# Side-chain changes in a minibinder against halobacterial NusA

The target was the probable transcription termination protein NusA from Halobacteria, possibly a single domain of it.

Target sequence: MTLRLTEEEMRYMSLFERMTDAVVRDCIEHDDTVVFVVDSGEMGKAIGKGGANIDRVRRSIDREVEVVEFSDDEAEFVANAFQPAAIEEVEVVDENGGKVAYVDVDDTDKGLAIGKEGENIAKAKELARRHYEFDDIVLS

Starting binder sequence: MSEEELEEARALINIFLNHAKRGASEELLRQFADIIAKFLKKPEGRKVMEEALREFYEKYGEEAIEYIKILLRLVKEAQ

Predicted starting complex, target first:
């Protein structure tokens, strides 16, 4: 696994682990949002009872915060990266020597999956590239 | 060192060790080691590292030694 982090992102990771006790894998800044990737099974710790832990993180760094759960299954990870949008299926294909995820999202959630000005799909693409080397994500 | 700095150092050491255990690249591990090394310039930071390594060894036993050696080497190279 080869990731590149800024010093600020590494410090955010340390803060996140201190406040939540969740094992963190990655941190990216995406627009005004800080996105954490936590180990599989760590979402409960990351969120905390009634959102207490994630709320503490949000207050401490004074930024919008999102959490994505890592998965050893690359299709599942792509689906996790789109939450809260409802993803029905992810198909991974090799297209012209590149790896592409075709994501089937419920029609009612397509706006949520794309996000304001494409922010959510851009975030999902970055996470998919960083962790599984996807070249693209296509909503179907 | 403030309590916040000591807590930051401890968390970064734990993040390093978990990434090393996952087989993370040396490039990534060096990014964390560069920051960790800054905390080791003070005795308080060195004490925190010793505590964190002891706890990791207690948790994982002999397996932990490999990752501890990687951390010690990389922080030394960063100084």
């Amino acid at each position: 696994m080869t990731l590149r982090l800024t010093e600020e992102e590494m410090r955010y990771m340390s803060l996140f682990e201190r406040m939540t006790d969740a094992v963190v894998r990655d941190c990216i800044e995406h627009d005004d949002t800080v996105v954490f990737v936590v180990d599989s099974g760590e979402m409960g710790k990351a969120i905390g009872k009634g959102g207490a832990n994630i709320d503490r993180v949000r207050r401490s760094i004074d930024r919008e915060v999102e959490v994505v759960e890592f998965s050893d299954d690359e299709a599942e990870f792509v689906a996790n990266a789109f939450q809260p949008a409802a993803i029905e299926e992810v198909e991974v294909v090799d297209e012209n020597g590149g790896k592409v995820a075709y994501v089937d999202v419920d029609d009612t959630d397509k706006g949520l999956a794309i996000g304001k000005e494409g922010e959510n799909i851009a975030k999902a693409k970055e996470l998919a590239r960083r962790h599984y080397e996807f070249d693209d994500i296509v909503l179907s | 060192m403030s309590e916040e700095e000591l807590e930051e150092a401890r968390a970064l050491i734990n993040i390093f060790l978990n990434h090393a255990k996952r087989g993370a690249s040396e490039e990534l591990l060096r990014q964390f080691a560069d920051i960790i090394a800054k905390f080791l310039k003070k005795p308080e930071g060195r004490k925190v590292m010793e505590e964190a390594l002891r706890e990791f060894y207690e948790k994982y036993g002999e397996e932990a030694i490999e990752y501890i050696k990687i951390l010690l080497r990389l922080v030394k190279e960063a100084q």

Every structure and every effect on binding described here came from computational prediction, and none was measured.

## Binder positions 8 to 28

The first variant, L12V, was predicted to destabilize the complex severely relative to the starting design, which served as the baseline. Leu12, in the binder's first helix, had rested against the target's Ser14. With valine, the binder could not be placed reliably. A shorter side chain that branches close to the backbone may have lacked the necessary reach.

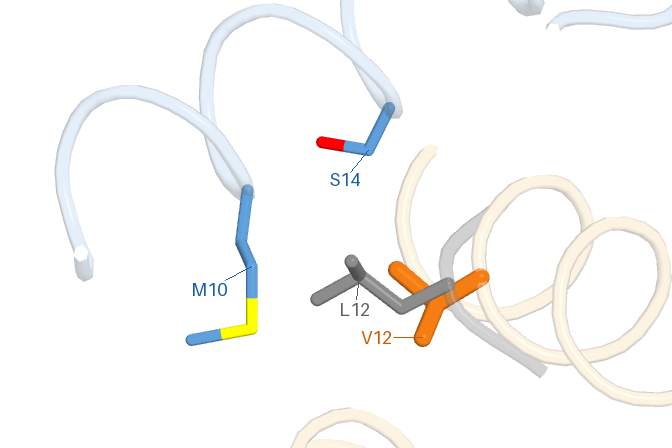
L12V near target Met10 and Ser14, with the old side chain in gray, the new one in orange and target residues in blue. Dashes in these pictures mark polar contacts in a single prediction; a bond that most other predictions lack is treated as absent in the text.

With N18A and L28I together, computed binding went down sharply. Binder Asn18 in helix 1 had only grazed target Val23, while Leu28 in helix 2 had covered target Leu3 and Leu5. No dependable binding geometry emerged, and the loss could not be assigned to either change alone.

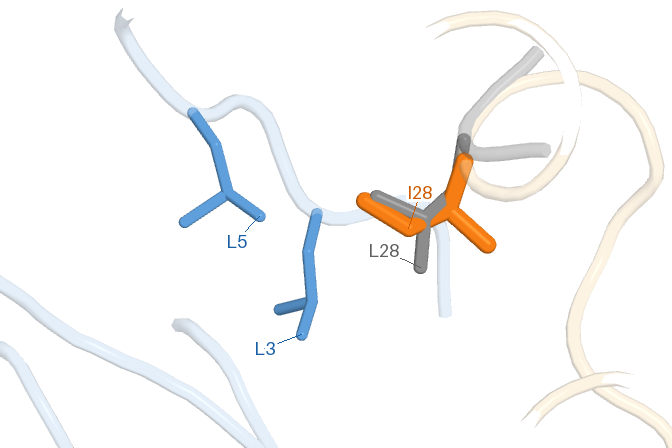
L28I beside target Leu3 and Leu5.

I15N gave a much poorer predicted binder. Ile15, in helix 1, had sat against the target's Met13, Glu17 and Val24, and with asparagine the arrangement of the complex became uncertain. A small polar amide was probably a poor substitute for hydrocarbon on this partly greasy surface.

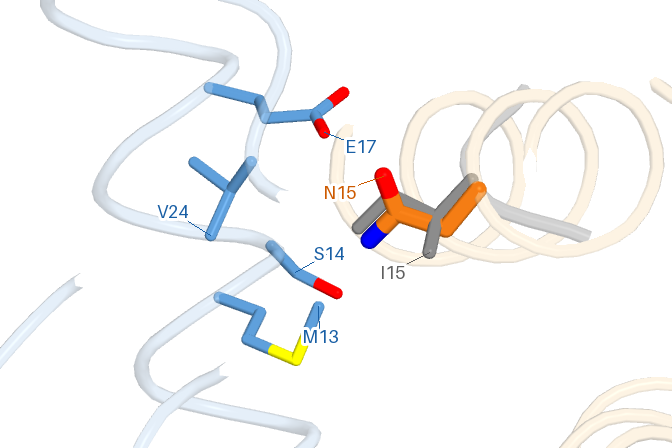
I15N with target Met13, Ser14, Glu17 and Val24.

The modelled interaction got weaker with E8I. Binder Glu8, early in helix 1, had both lain along target Arg11 and formed a salt bridge with it. Isoleucine kept the contact but could not pair with the charge, the likely cause of the loss. Nearby, binder Leu12 reached target Met10, while binder Ala11 lost touch with target Arg18.

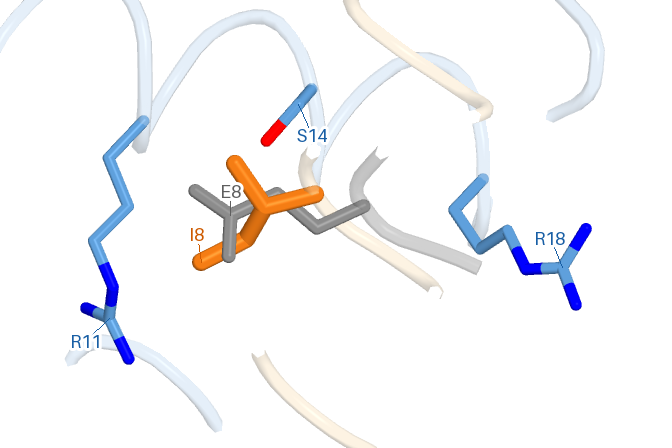
E8I with target Arg11, Ser14 and Arg18.

## The middle of binder helix 2 and the margins of helix 1

F32T was predicted to be highly damaging. The ring of binder Phe32, in helix 2, had spanned a hydrophobic patch formed by target Leu5, Met10 and Met13. Threonine left the binder without a well-defined position, plausibly because it was too small and polar to cover that patch.

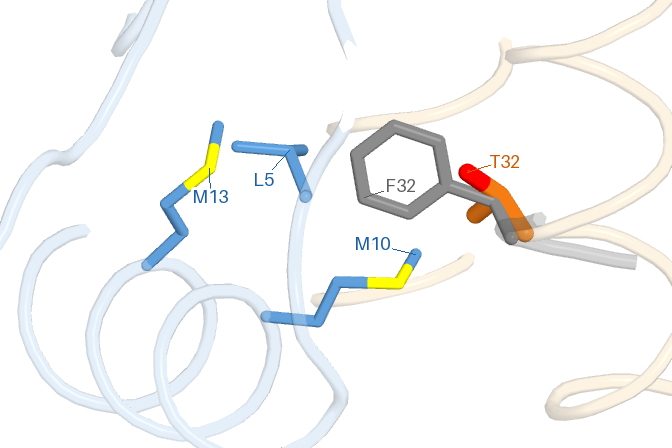
F32T facing target Leu5, Met10 and Met13.

Computed binding went down with E7W. The binder's Glu7, near the start of helix 1, had only brushed target Arg18, and the tryptophan variant yielded no trustworthy placement. Lost charge attraction or added bulk may have mattered, but so faint a contact did not explain the result.

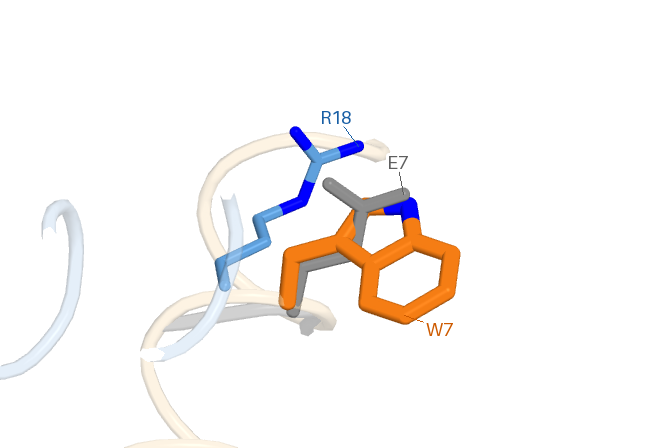
E7W near target Arg18.

Combining Q31K with F32R was predicted to destabilize the complex greatly. Binder Gln31 had hydrogen-bonded to the backbone of target Leu5 and leaned on Met10, next to the patch under Phe32. How this variant would sit was unclear. Putting positive charges against a largely nonpolar surface could have been costly, although their separate effects were not resolved.

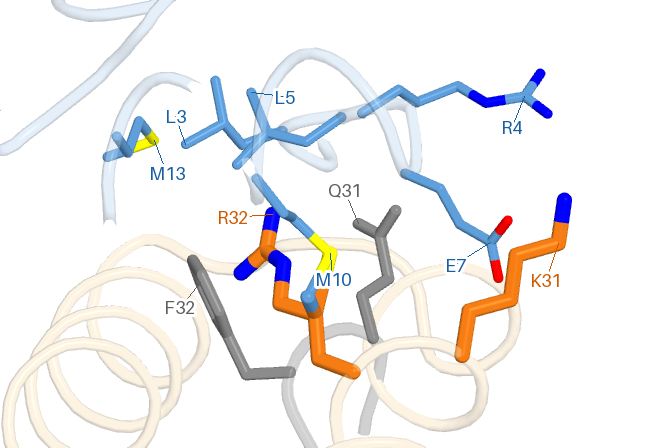
Q31K and F32R with target Leu3, Arg4, Leu5, Glu7, Met10 and Met13.

N18V made the modelled interaction far weaker, and no reliable complex was obtained. Binder Asn18 had made only glancing contact with target Val23, so the contacts offered little explanation. At the least, a hydrophobic neighbour on the target did not guarantee a benefit from a hydrophobic replacement.

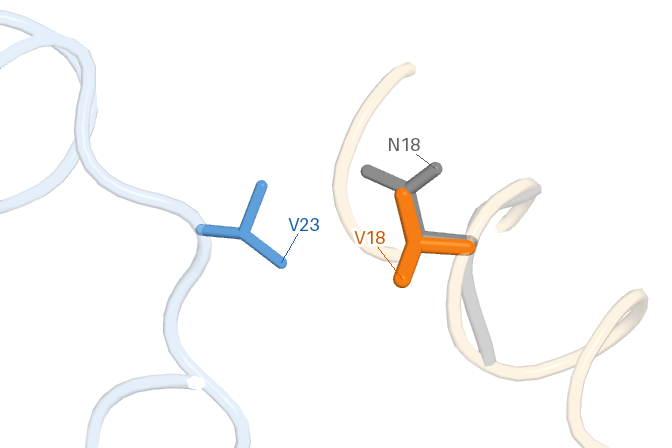
N18V beside target Val23.

## Binder position 35 and the target's Met10

I35L was predicted to stabilize the complex substantially, and this variant became the baseline. Like isoleucine, leucine at this helix 2 position lay against target Glu7 and Met10, and binder Gln31 gained side-chain contact with target Leu5. So small a difference in contacts hardly accounted for the gain. Leucine branches farther from the backbone and generally suits helices better, which may have improved the fit.

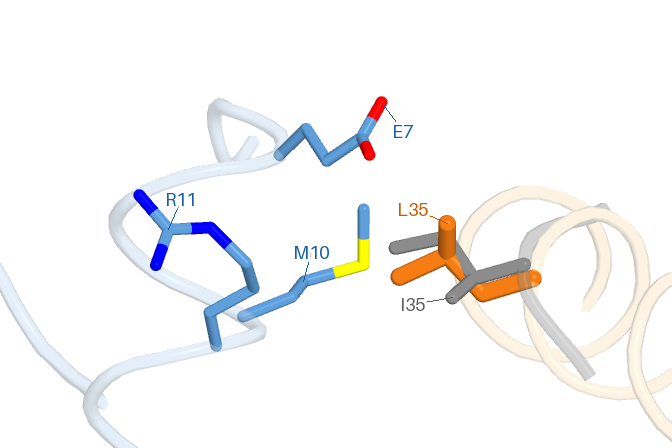
I35L with target Glu7, Met10 and Arg11.

L35N, made on that new baseline, sent computed binding steeply down. Asparagine still met target Met10 but no longer reached target Glu7. The backbone hydrogen bond from binder Glu8 to target Ser14 also disappeared, though binder Glu7 settled against target Arg18. Since asparagine roughly resembles leucine in shape, nonpolar character seemed important here. Leu35 stayed.

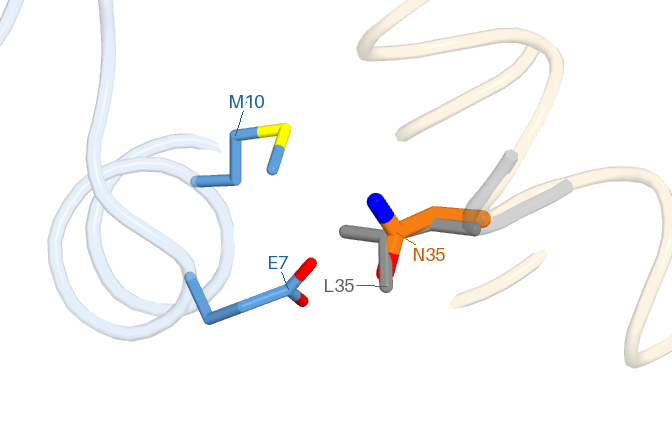
L35N with target Glu7 and Met10.

## Binder helix 1 and neighbouring positions

I15G produced a far poorer predicted binder. Where Ile15 had contacted target Met13, Glu17 and Val24, glycine merely skimmed Glu17. Binder His19 left target Arg25 for Met13 and Glu17, binder Arg22 met target Val23, and the Glu8 backbone bond to target Ser14 was lost. The interface appeared to rearrange around the gap without making up for the missing hydrophobic side chain.

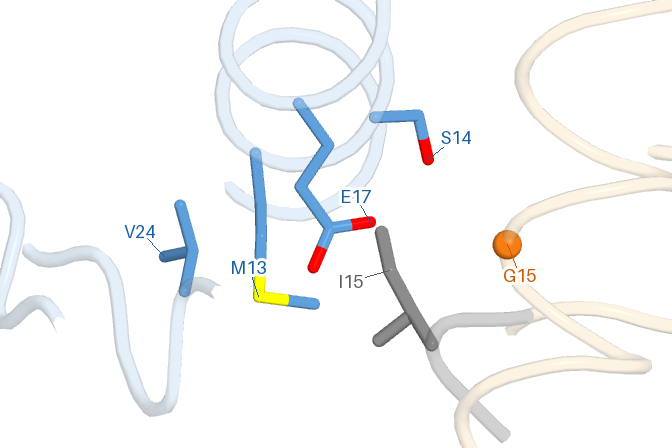
I15G with target Met13, Ser14, Glu17 and Val24.

The pair A11G and F39Y was predicted to be advantageous, and both changes were carried forward. Binder Ala11 had touched target Ser14 and Arg18, whereas glycine hardly reached Ser14. In helix 2, Phe39 had made no consistent target contact, but tyrosine, with its added hydroxyl, hydrogen-bonded to target Arg11.

Elsewhere, binder Ile15 gained contact with target Ser14, binder Glu7 with target Arg18, and binder Gln31 bonded to the backbone of target Leu3. Binder Leu28 and Gln31 stopped pressing against target Leu5, and Gln31 also left Met10. Either the new tyrosine bond or the room freed by glycine could have helped, but neither change was tested alone.

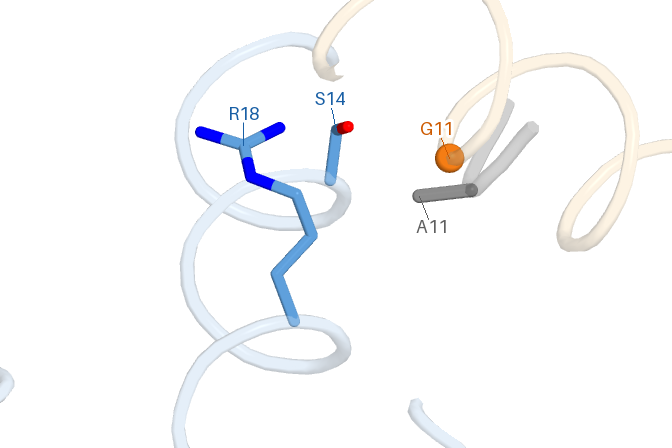
A11G near target Ser14 and Arg18.

With N18R the modelled interaction got stronger, and the baseline moved to this variant. Asparagine had been just within reach of target Glu17 and Val23, whereas arginine formed a salt bridge with Glu17 and lay against Val23. Its length and charge probably supplied what valine could not. The gain came even though binder Ile15 lost contact with target Val24, and binder His19 and Arg22 loosened their hold on target Arg25.

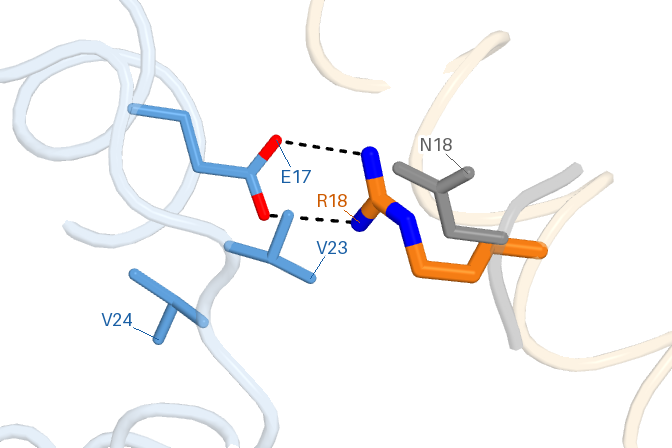
N18R with target Glu17, Val23 and Val24.

R18N together with S25A was predicted to destabilize the complex. Restoring asparagine removed the salt bridge to target Glu17 and most of the contact with Val23. Alanine in the binder's connecting loop could not keep the hydrogen bond from Ser25 to target Thr2. Binder Ile15 and Arg22 regained contact with target Val24 and Arg25, respectively. The decline agreed with the earlier benefit of arginine, leaving the contribution of S25A unknown.

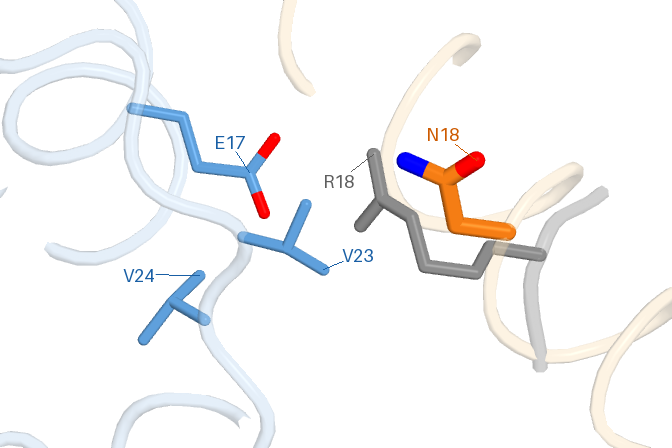
R18N with target Glu17, Val23 and Val24.

Computed binding went down heavily with E8Y. Tyrosine hydrogen-bonded to both the side chain and backbone of target Arg11, lay against Arg11 and Ser14, and kept the backbone bond to Ser14, but glutamate's salt bridge was gone. Binder His19 recovered its bond to the target Arg25 backbone, while binder Gln31 left target Arg4. As with isoleucine, the result suggested that neutral contacts could not replace the negative charge at position 8.

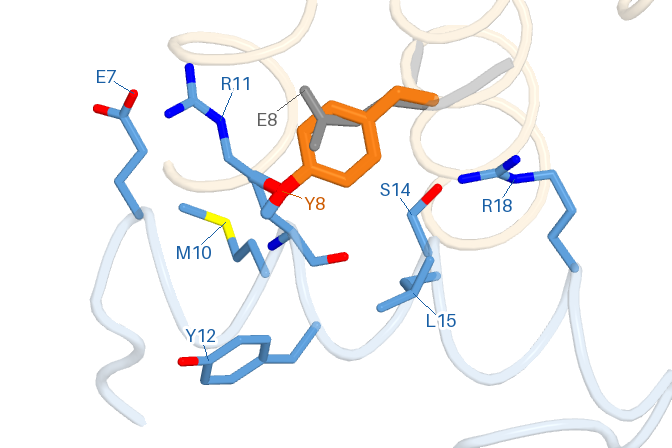
E8Y with surrounding target residues, including Met10, Arg11, Ser14 and Arg18.

I15L was a poorer predicted binder than the baseline. Leucine touched target Met13, Ser14 and Glu17 just as isoleucine had, and contacts even returned between binder Arg22 and target Arg25 and between binder Leu28 and target Leu5. Nothing in that pattern explained the decline. This site may have preferred isoleucine's particular shape, in contrast to position 35.

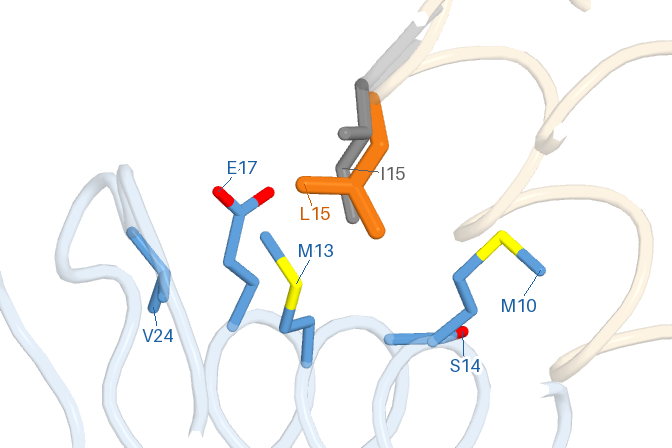
I15L with target Met10, Met13, Ser14, Glu17 and Val24.

## Binder helix 2 at the target's N terminus

E27Q with Q31K was predicted to be very damaging. Binder Glu27 had touched target Thr2 and formed a salt bridge with Arg4, but glutamine held no lasting contact. Binder Gln31 had bonded to the backbone of target Leu3 and Leu5 and rested against Arg4, whereas lysine lay on Met10 instead. Binder Leu28 regained contact with target Leu5. Losing the polar anchors and making the region near Arg4 more positive were both plausible causes, and neither change could be singled out.

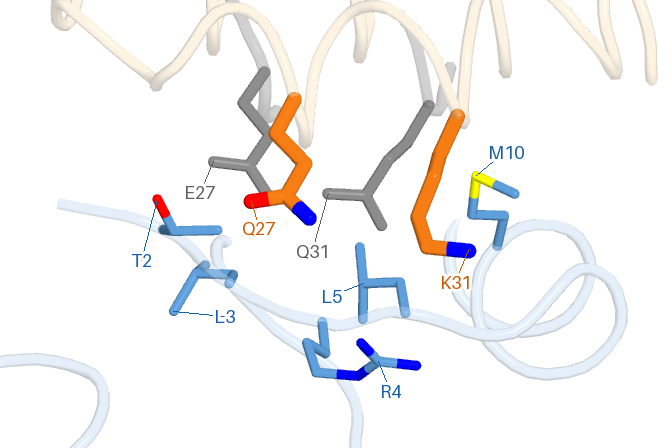
E27Q and Q31K with target Thr2, Leu3, Arg4, Leu5 and Met10.

## The whole interface

The best design carried A11G, N18R, I35L and F39Y. It was a far better predicted binder than the starting design, and its interface was modelled with confidence.

Final binder sequence: MSEEELEEARGLINIFLRHAKRGASEELLRQFADLIAKYLKKPEGRKVMEEALREFYEKYGEEAIEYIKILLRLVKEAQ

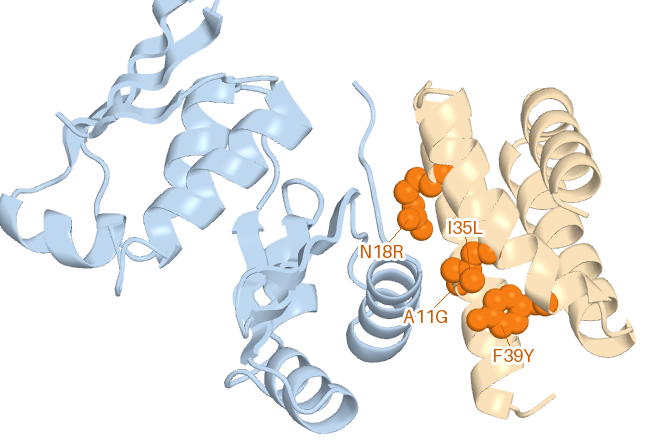
The final complex, with the target in pale blue, the binder in pale orange and side chains that differ from the start as orange spheres.

The predictions favored a hydrophobic centre with closely matched shapes. On the binder, that meant a large nonpolar ring at Phe32 over target Leu5, Met10 and Met13, leucines at positions 12 and 35 beside Met10, and isoleucine at position 15 against Met13, Ser14 and Glu17. Binder Leu28 extended this surface to target Leu3.

Around that centre, they favored complementary charges, most clearly binder Glu8 for target Arg11 and binder Arg18 for target Glu17. The best model also paired binder Glu27 with target Arg4, binder Arg22 with target Asp39, and binder Lys38 with target Glu7. Hydrogen bonds ran from binder Gln31 to the target's N-terminal backbone, from Ser25 to target Thr2, and from Tyr39 to target Arg11. None of these latter pairings or bonds was tested by an isolated change, and Tyr39 was favored only in combination with Gly11.

The predictions disfavored smaller or polar side chains in the hydrophobic centre, neutral replacements for binder Glu8, tryptophan at binder position 7 and valine at 18. Both variants containing Lys31 also fared badly, though each carried another change. Even leucine and isoleucine were not interchangeable in the models, which favored leucine at 35 and isoleucine at 15.